The starting design was a 63-residue helical minibinder that sat with its first helix across the bacterial ferric uptake regulation protein. Nothing was measured in a lab: the structures and the effects of mutations were all computed predictions.

Target sequence: MPHSHRHEQGCCEEGPGSRVEAAVLRMKQKSMRVTSPRLAMLKALASAKHPLSAEQVHVAAGDDKLDLVTVYRSLGAMDDAGIVQRHPLERGRSLYALVTPGHHHHHVICRRCGKIERLPGCDTSRLEAAARTKGYGELTHVMEIYGICPACIPSSHA

Starting binder: QSAARLEMAMFRFRQRAPERGRPGLSDDEATFRRVEALVRANPDLSDRDLLRAVDELFERIAQ

Predicted complex (target, then binder):
């Protein structure tokens, strides 16, 4: 006991359960029902290390009882309400993630394969400074960058 | 909404290709455009009837 001060908390964010509770609260604030299928999908999204396709949400949230139509309708409703964010890819594909209000990281997303990489820093500081010069406070922003990753680019001649 | 219907239709199509031994069938632009056209032509279908129409389209293409 005296020597068990080992730290695993390096960059400890909220755990999946806490993120689910926050999402449920936000759904209720928007007068949305928190149905059993929606809760299962929130748990799947909160537990994942990366955004999930609807197919991955379907598998992770439940088995034969949660049909495909219900999955897409629920994800759509939660996206419309800002609970979940949809990241569109090529050819009618999408990835989904829980929205984390007040905490943001910018990503680059390969629109072909869905690879997501976190971008360093917040390069919107110049734009935010400009907004402050115009007198705005309490700034927020939403920005993702879409492109084609090195694995999906046909040639890389360097 | 309509993006969700197209996404659902494409997922259904992609499910069928490996089951029929045709995994490359679902990954080309021509297939995407055929499914897209089907979805656009059928705004009145329920989501479940749309998926049935997608299954029928898949069977015609997979022949």
């Amino acid at each position: 006991m005296p020597h068990s001060h080992r730290h695993e908390q390096g960059c400890c964010e909220e755990g999946p359960g806490s993120r689910v509770e926050a999402a449920v609260l936000r759904m209720k604030q928007k007068s949305m029902r928190v149905t059993s299928p929606r809760l299962a999908m929130l748990k799947a999204l909160a537990s994942a290390k990366h955004p999930l396709s609807a197919e991955q949400v379907h598998v992770a949230a439940g088995d034969d009882k949660l049909d495909l139509v219900t999955v897409y309708r629920s994800l759509g409703a939660m996206d419309d309400a800002g609970i979940v964010q949809r990241h569109p890819l090529e050819r009618g594909r999408s990835l989904y993630a829980l929205v984390t209000p007040g905490h943001h990281h910018h990503h680059v997303i390969c629109r072909r394969c869905g690879k997501i990489e976190r971008l360093p820093g917040c390069d919107t500081s110049r734009l935010e400074a400009a907004a402050r010069t115009k007198g705005y406070g309490e700034l927020t922003h939403v920005m993702e960058i879409y492109g084609i990753c090195p694995a999906c680019i046909p040639s890389s001649h360097a | 909404q309509s993006a969700a219907r197209l996404e659902m239709a494409m997922f259904r199509f992609r499910q069928r290709a490996p089951e029929r031994g045709r995994p490359g069938l679902s990954d080309d632009e021509a297939t995407f455009r055929r499914v897209e056209a089907l979805v656009r032509a059928n705004p009145d279908l329920s989501d479940r009837d749309l998926l049935r129409a997608v299954d029928e389209l898949f069977e015609r293409i997979a022949q």

On the binder's helix 1, Met8 and Phe11 rested against target Leu68 and Tyr72. Binder Glu7 hydrogen-bonded to target Ser94 and Tyr96 and paired with Arg86, while binder Arg14 paired with target Glu55. Helices 2 and 3 met the target's Arg91 loop, and helix 4 lay along its Asp67 to Arg73 stretch.

Trial 1 was F11H/T31S. Binder Phe11 had packed against target Glu55, Leu68 and Tyr72, while Thr31, on helix 3, had no lasting contact. Predicted binding improved, and this became the running best. His11 kept those neighbours and added a hydrogen bond to target Tyr72. A polar ring plausibly suited this partly polar patch, though the mutations were not tested separately.

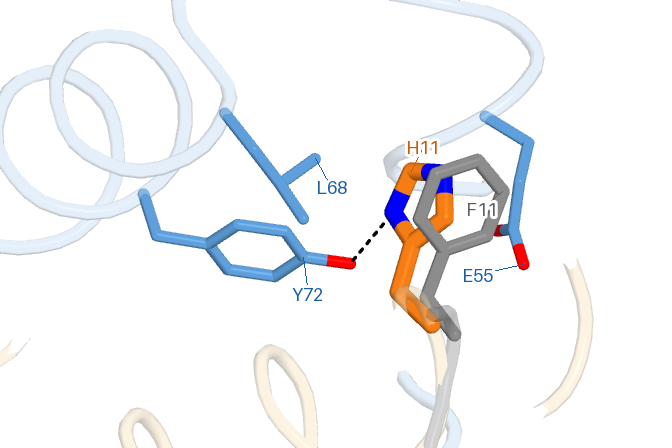
F11H beside target Glu55, Leu68 and Tyr72, with the old side chain gray, the new one orange and target residues blue. Throughout, dashed lines are the polar contacts of just the one model drawn; some don't hold up in repeat predictions, and the text doesn't count them.

Trial 2 was H11F/F32A, changing the binder histidine bonded to target Tyr72 and the helix 3 ring lying against target Arg91. The complex was predicted to be far looser than with the running best, and the pair was dropped. No reliable placement emerged. Losing both a hydrogen bond and a flat surface for the arginine may have been responsible.

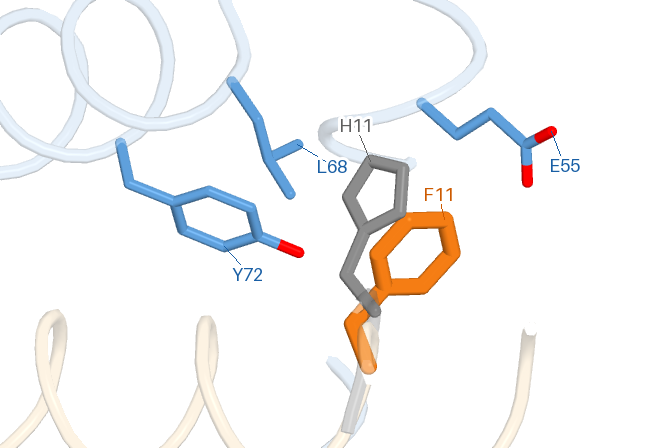
H11F with target Glu55, Leu68 and Tyr72.

Trial 3 was M10L/E29D. On the binder, Met10 of helix 1 had grazed target Arg91 and Gly92, and Glu29 of helix 3 had packed and paired with that arginine. The mutations seemed favorable to modelled binding and were kept. Leu10 settled against target Gly92, and Asp29 retained the salt bridge, although binder Glu7 and Arg48 lost some contacts. A closer fit to the loop may have outweighed those losses.

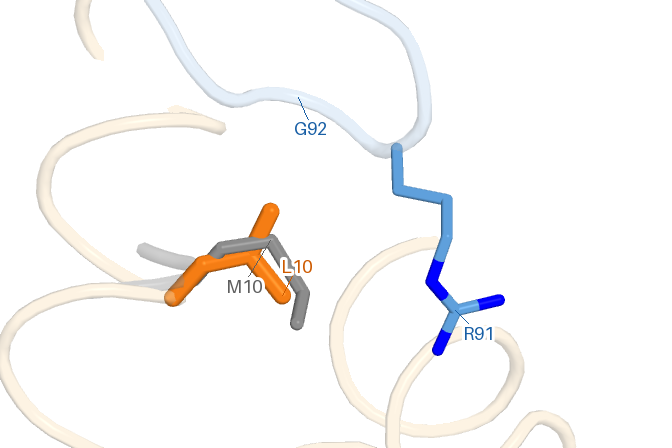
M10L with target Arg91 and Gly92.

Trial 4 was F32Y/L51E. Binder Phe32 had leaned on target Arg91, and Leu51, on helix 4, on target Leu68. Predicted recognition was far poorer than in the running best, so neither was kept. Tyr32 reached target Arg91 and Gly92, but Glu51 only brushed Val69. Despite new contacts elsewhere, binder Met8 left target Leu68, and binder Glu7 lost its bonds to Ser94. A charge beside a hydrophobic patch was one plausible cause.

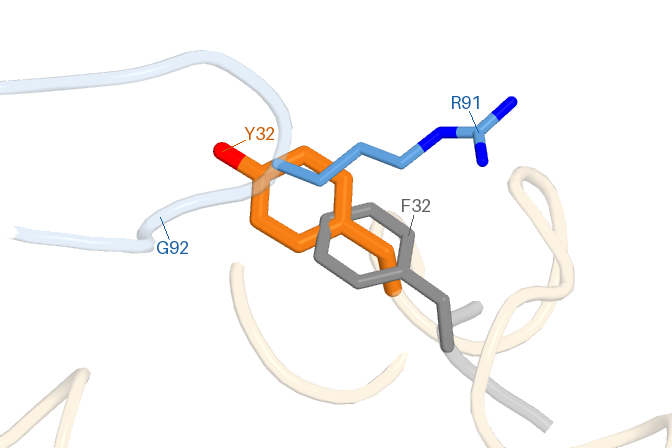
F32Y with target Arg91 and Gly92.

Trial 5 was H11Y/F32W/L51E, at binder residues that had touched target Tyr72, Arg91 and Leu68, respectively. Computed affinity declined sharply, and the running best stood. There was no dependable structure to inspect, so crowding by the larger rings could not be told apart from the cost of the new charge.

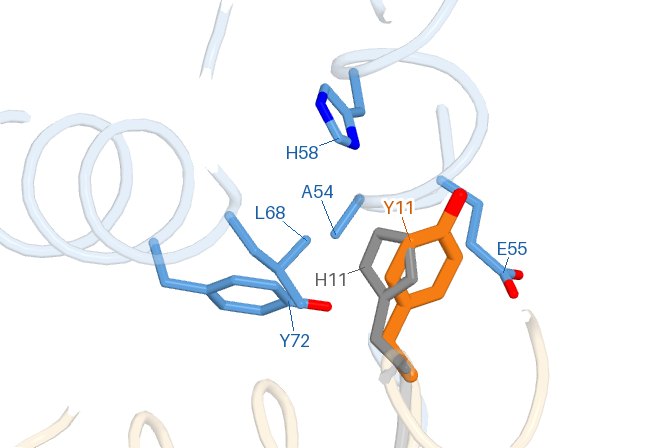
H11Y, laid onto the earlier design's pose, with target Glu55, His58, Leu68 and Tyr72.

Trial 6 was L10Y/Q15Y, both on helix 1. Binder Leu10 had sat against target Gly92, and Gln15 had skimmed target His58 and Leu68. Predicted binding was greatly reduced, and the pair was discarded. The binder could not be placed with confidence; perhaps one or both tyrosines were too bulky for the edges of the interface.

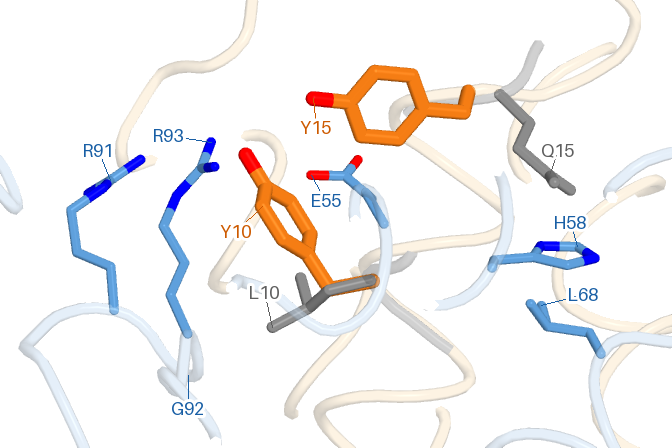
L10Y/Q15Y, laid onto the earlier design's pose, with target His58, Leu68, Arg91 and Gly92.

Trial 7 was Q1K/D28E/D47Q. In the binder's loops, Gln1 had hydrogen-bonded to target Asp80, and the Asp28 backbone to target Arg91. Asp47, on helix 4, had touched target Val69 and paired with Arg73. The complex was expected to be much looser, and the set was rejected. No clear pose formed. Neutralizing Asp47 would remove a salt bridge, but the other mutations could also have contributed.

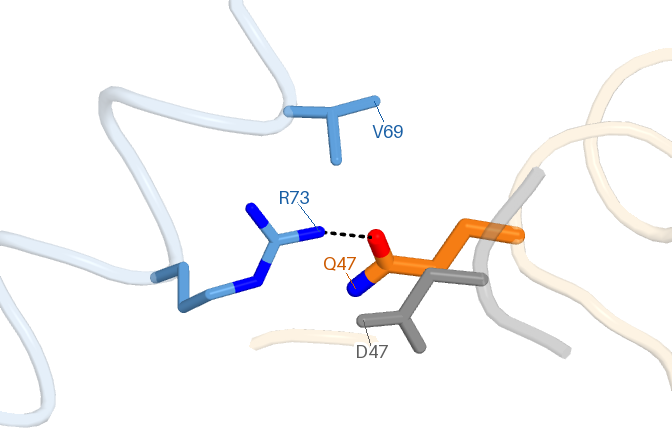
D47Q with target Val69 and Arg73.

Trial 8 was R14Y. Binder Arg14, on helix 1, had formed a salt bridge with target Glu55 while lying against the like-charged Arg93. The mutation appeared strongly unfavorable to predicted binding, so arginine stayed. The variant had no trustworthy placement, suggesting that the salt bridge was worth more than any relief from repulsion.

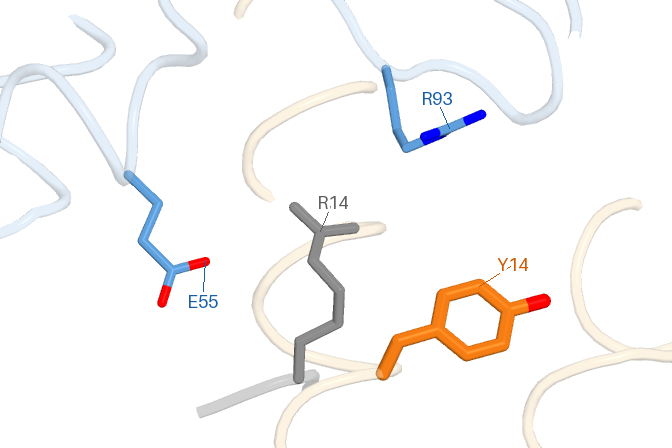
R14Y with target Glu55 and Arg93.

Trial 9 was E7T/F32W. Binder Glu7 had hydrogen-bonded to target Ser94 and Tyr96, and Phe32 had covered target Arg91. Modelled recognition was much poorer, and both were set aside. The prediction gave no firm arrangement. Threonine was probably too short to reach the glutamate's partners, though the larger tryptophan may have mattered too.

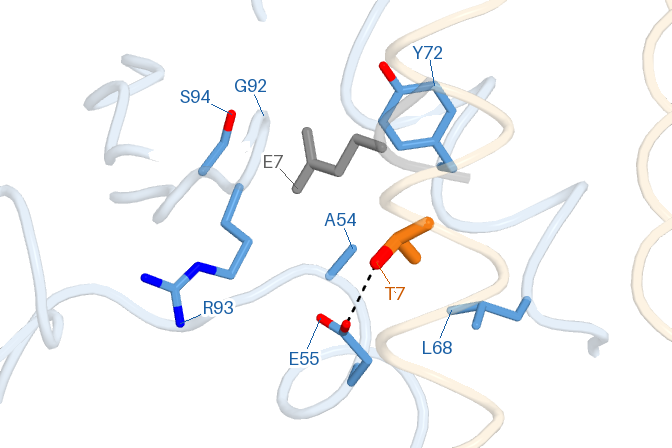
E7T with target Tyr72, Gly92, Arg93 and Ser94.

Trial 10 was P18A, at a helix 1 position with no persistent target contact. Predicted affinity improved, and this became the running best. Ala18 made no steady contact either, and binder Arg14 stopped packing against target Arg93. The contacts did not clearly explain the gain. Proline lacks the backbone NH that helices use for hydrogen bonding, so alanine may have steadied the binding helix.

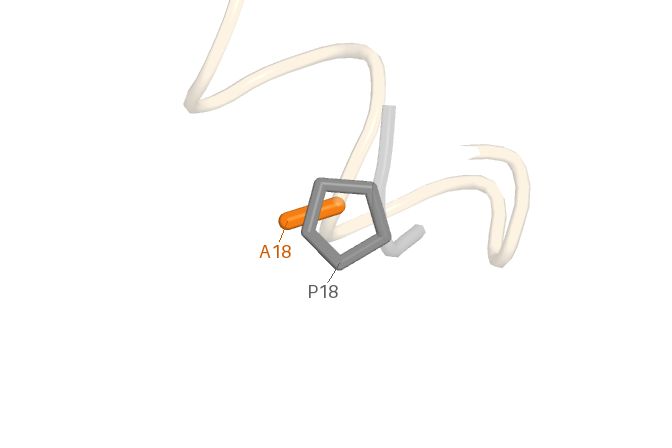
P18A, with no target residue near enough to draw.

Trial 11 was L6S. Binder Leu6, on helix 1, had only grazed target Gly92. Computed binding fell steeply, and leucine was retained. Ser6 had no stable contact, but so small a loss hardly explained the result. An effect on the helix itself was possible.

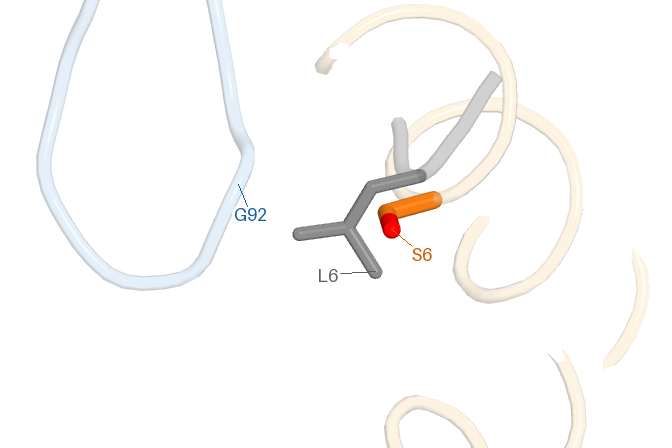
L6S with target Gly92.

Trial 12 was E7R. Binder Glu7 had nestled against target Tyr72 and Gly92 through Ser94, bonding to Tyr96 and to both the backbone and side chain of Ser94. The modelled complex was far looser, and the mutation was dropped. The binder adopted a different pose, with Arg7 pairing with target Glu55 and bonding to Tyr72. A long, positive hydrogen-bond donor presumably could not fill a site suited to an acceptor.

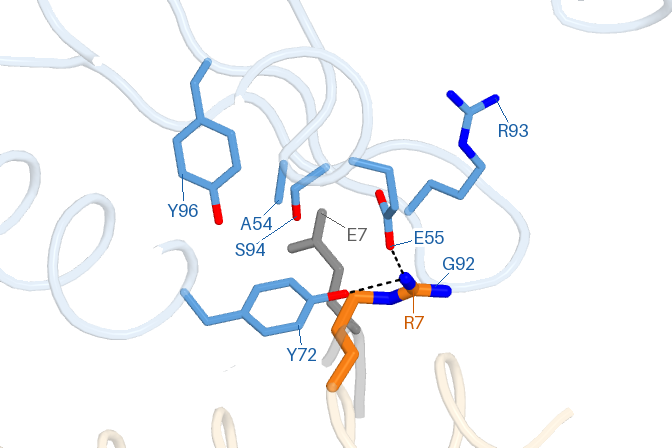
E7R with target Glu55, Tyr72, Ser94 and Tyr96.

Trial 13 was L6S/Q15M. Binder Leu6 had lightly touched target Gly92, as Gln15 had target His58 and Leu68. The pair seemed inconsequential for predicted binding, and the running best stayed. Ser6 again lacked a steady contact, while Met15 packed against target Leu68. Since L6S alone had fared so badly, methionine apparently compensated, probably through that hydrophobic contact.

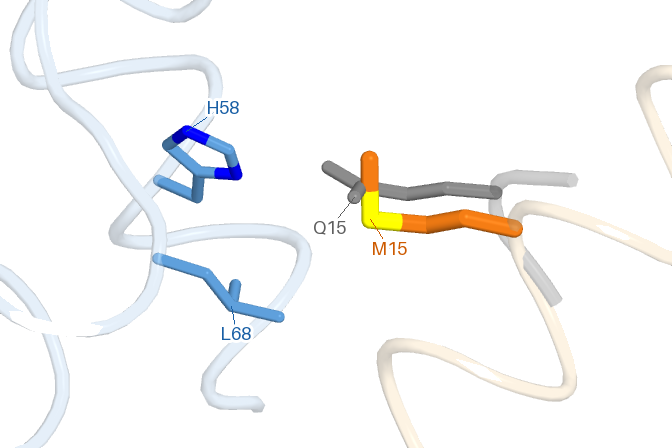
Q15M with target His58 and Leu68.

Trial 14 was A3V/Q15M/S26A. Ala3, in the binder's opening loop, had no regular partner, Gln15 had skimmed target His58 and Leu68, and Ser26, on helix 2, had brushed target Arg91. Predicted recognition improved over the running best, and all three were carried forward. Val3 met target Arg73, Met15 lay against target His58 and Leu68, and Ala26 had no lasting contact. Added nonpolar packing was the likely benefit, though each mutation's share was unresolved.

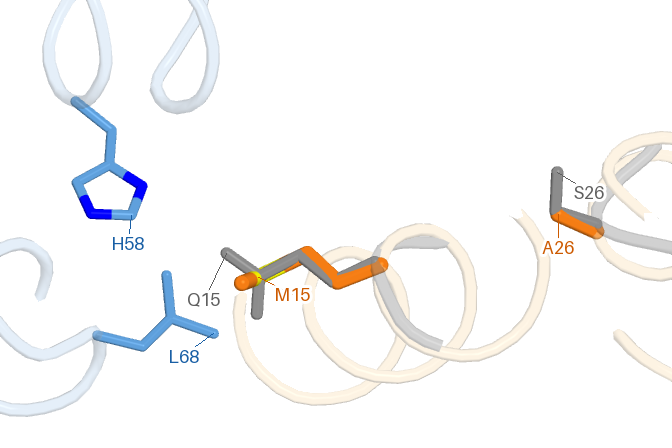
Q15M and S26A with target His58 and Leu68.

Trial 15 was D28E/D29A. Binder Asp28 had made only glancing contact with target Arg91, whereas Asp29 had formed a salt bridge to it. Expected affinity declined, and the pair was not kept. The Glu28 backbone hydrogen-bonded to that arginine, but Ala29 scarcely reached it. The new bond probably could not replace the charge pair.

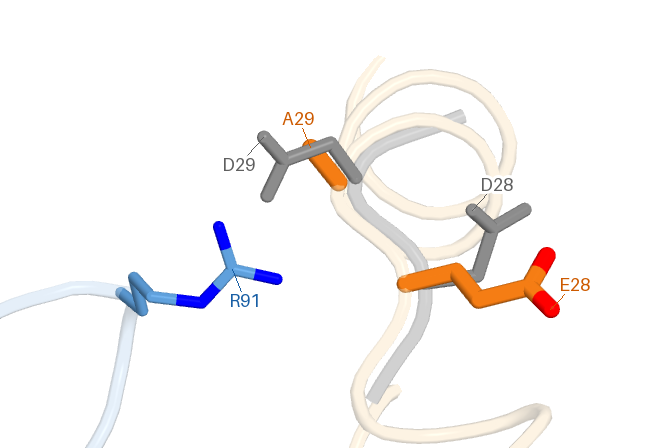
D28E/D29A with target Arg91.

Trial 16 was F32G, at the binder ring resting on target Arg91. Predicted binding was heavily reduced, so phenylalanine stayed. Gly32 made no sustained contact. This single mutation suggested that the ring mattered in its own right, by supporting the arginine, though flexible glycine may also have weakened helix 3.

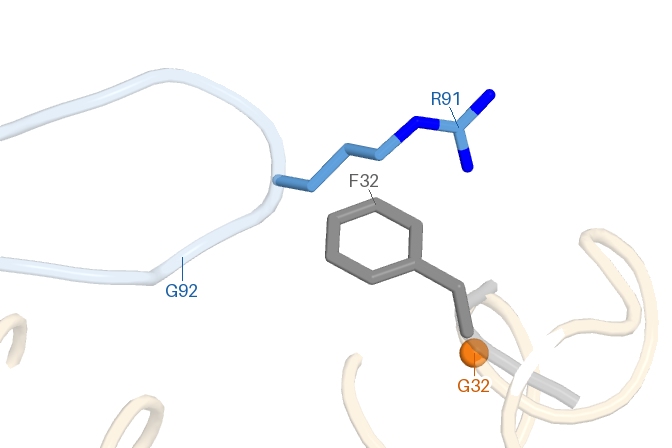
F32G with target Arg91 and Gly92.

Trial 17 was V3Q/D47E. Binder Val3 had packed against target Arg73, while Asp47 had paired with that arginine and touched target Val69. The complex was computed to be much looser, and both were rejected. Glu47 preserved the aspartate's contacts, but Gln3 moved to target Arg86. Binder His11 gained a bond to target Glu55, while binder Glu7 lost its hold on Gly92, Arg93 and the Ser94 backbone. The longer side chains may have nudged helix 1 out of position.

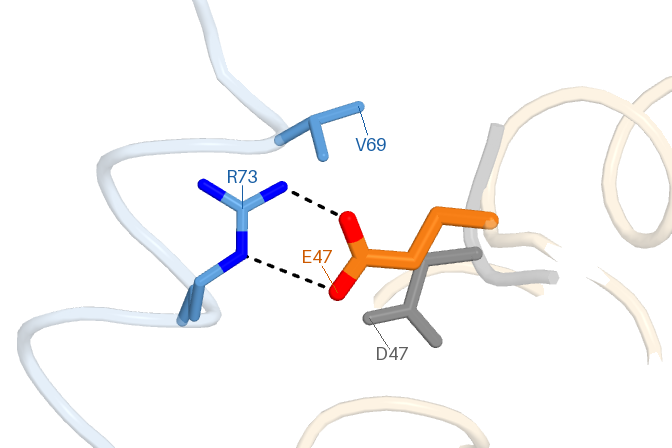
D47E with target Val69 and Arg73.

Trial 18 was E7K/R14G/R48Q. Binder Glu7 had bonded to target Ser94 and Tyr96, and Arg14 had paired with target Glu55. Arg48, on helix 4, had paired with target Asp67, beside Val69 and Arg73. The set looked highly unfavorable to modelled binding and was discarded. No convincing pose emerged, plausibly because several polar anchors changed at once.

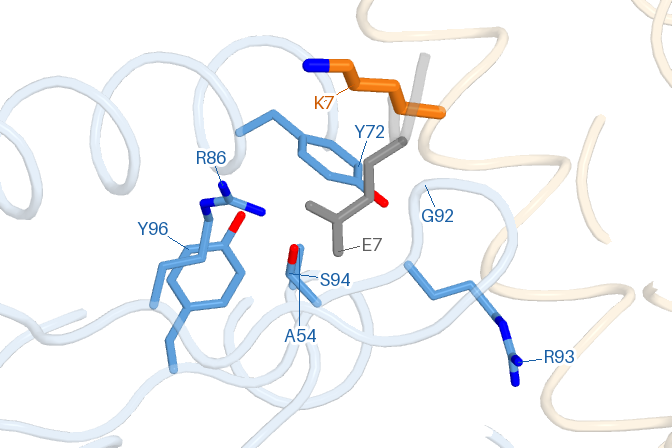
E7K with target Tyr72, Arg86, Ser94 and Tyr96.

Trial 19 was A4M/E7Q. Ala4, in the binder's opening loop, had just reached target Tyr72, Arg86 and Tyr96, next to the network around binder Glu7. Predicted recognition was poorer, and the running best remained. Met4 packed against target Tyr72 and Leu75. Gln7 still bonded to the target's Ser94 and Tyr96 side chains, and its backbone bonded to Tyr72, but the bond to the Ser94 backbone was gone. Losing that bond and the negative charge may have outweighed the added packing.

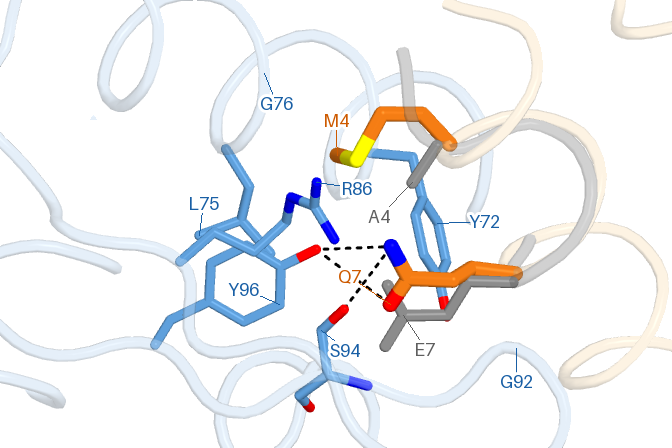
A4M/E7Q with target Tyr72, Leu75, Ser94 and Tyr96.

The best design overall came from trial 14 and carried A3V/M10L/F11H/Q15M/P18A/S26A/E29D/T31S. It was predicted to bind far better than the start, with a confidently modelled interface.

Final binder: QSVARLEMALHRFRMRAAERGRPGLADDDASFRRVEALVRANPDLSDRDLLRAVDELFERIAQ

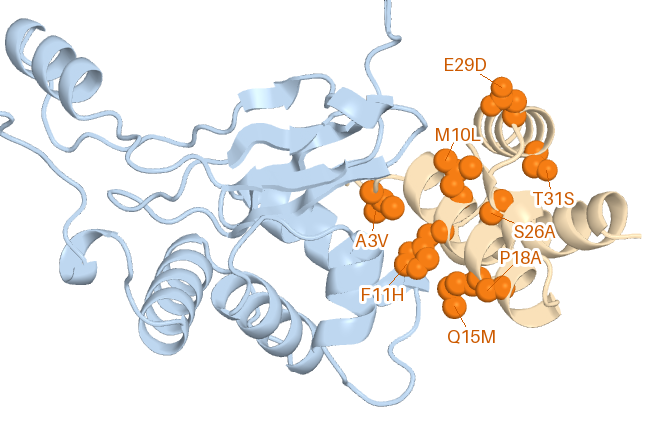
The final complex, with the target pale blue, the binder pale orange and side chains that differ from the start as orange spheres.

For this target, the predictions favored a helix anchored by binder Glu7, whose carboxylate bonded to target Ser94 and Tyr96, and by binder Arg14, paired with target Glu55. Around these they favored a compact polar ring at binder position 11 against target Tyr72, methionines at 8 and 15 over target Leu68, leucine at 10 beside target Gly92, and valine at 3 on target Arg73. Away from the interface, alanine was preferred to proline at 18.

On the flanks, the favored designs met target Arg91 with both an acid at binder position 29 and phenylalanine at 32. They also kept binder Asp47, Arg48 and Leu51 opposite target Arg73, Asp67 and Leu68, respectively.

The predictions most clearly disfavored reversing the charge at binder position 7, exchanging Arg14 for tyrosine, removing the ring at 32, and introducing Ser6 on its own. With less certainty, because the mutations came in groups, they also disfavored larger aromatics at 10, 11, 15 and 32, loss of the acid at 29, changes to Asp47, and a charge in place of Leu51.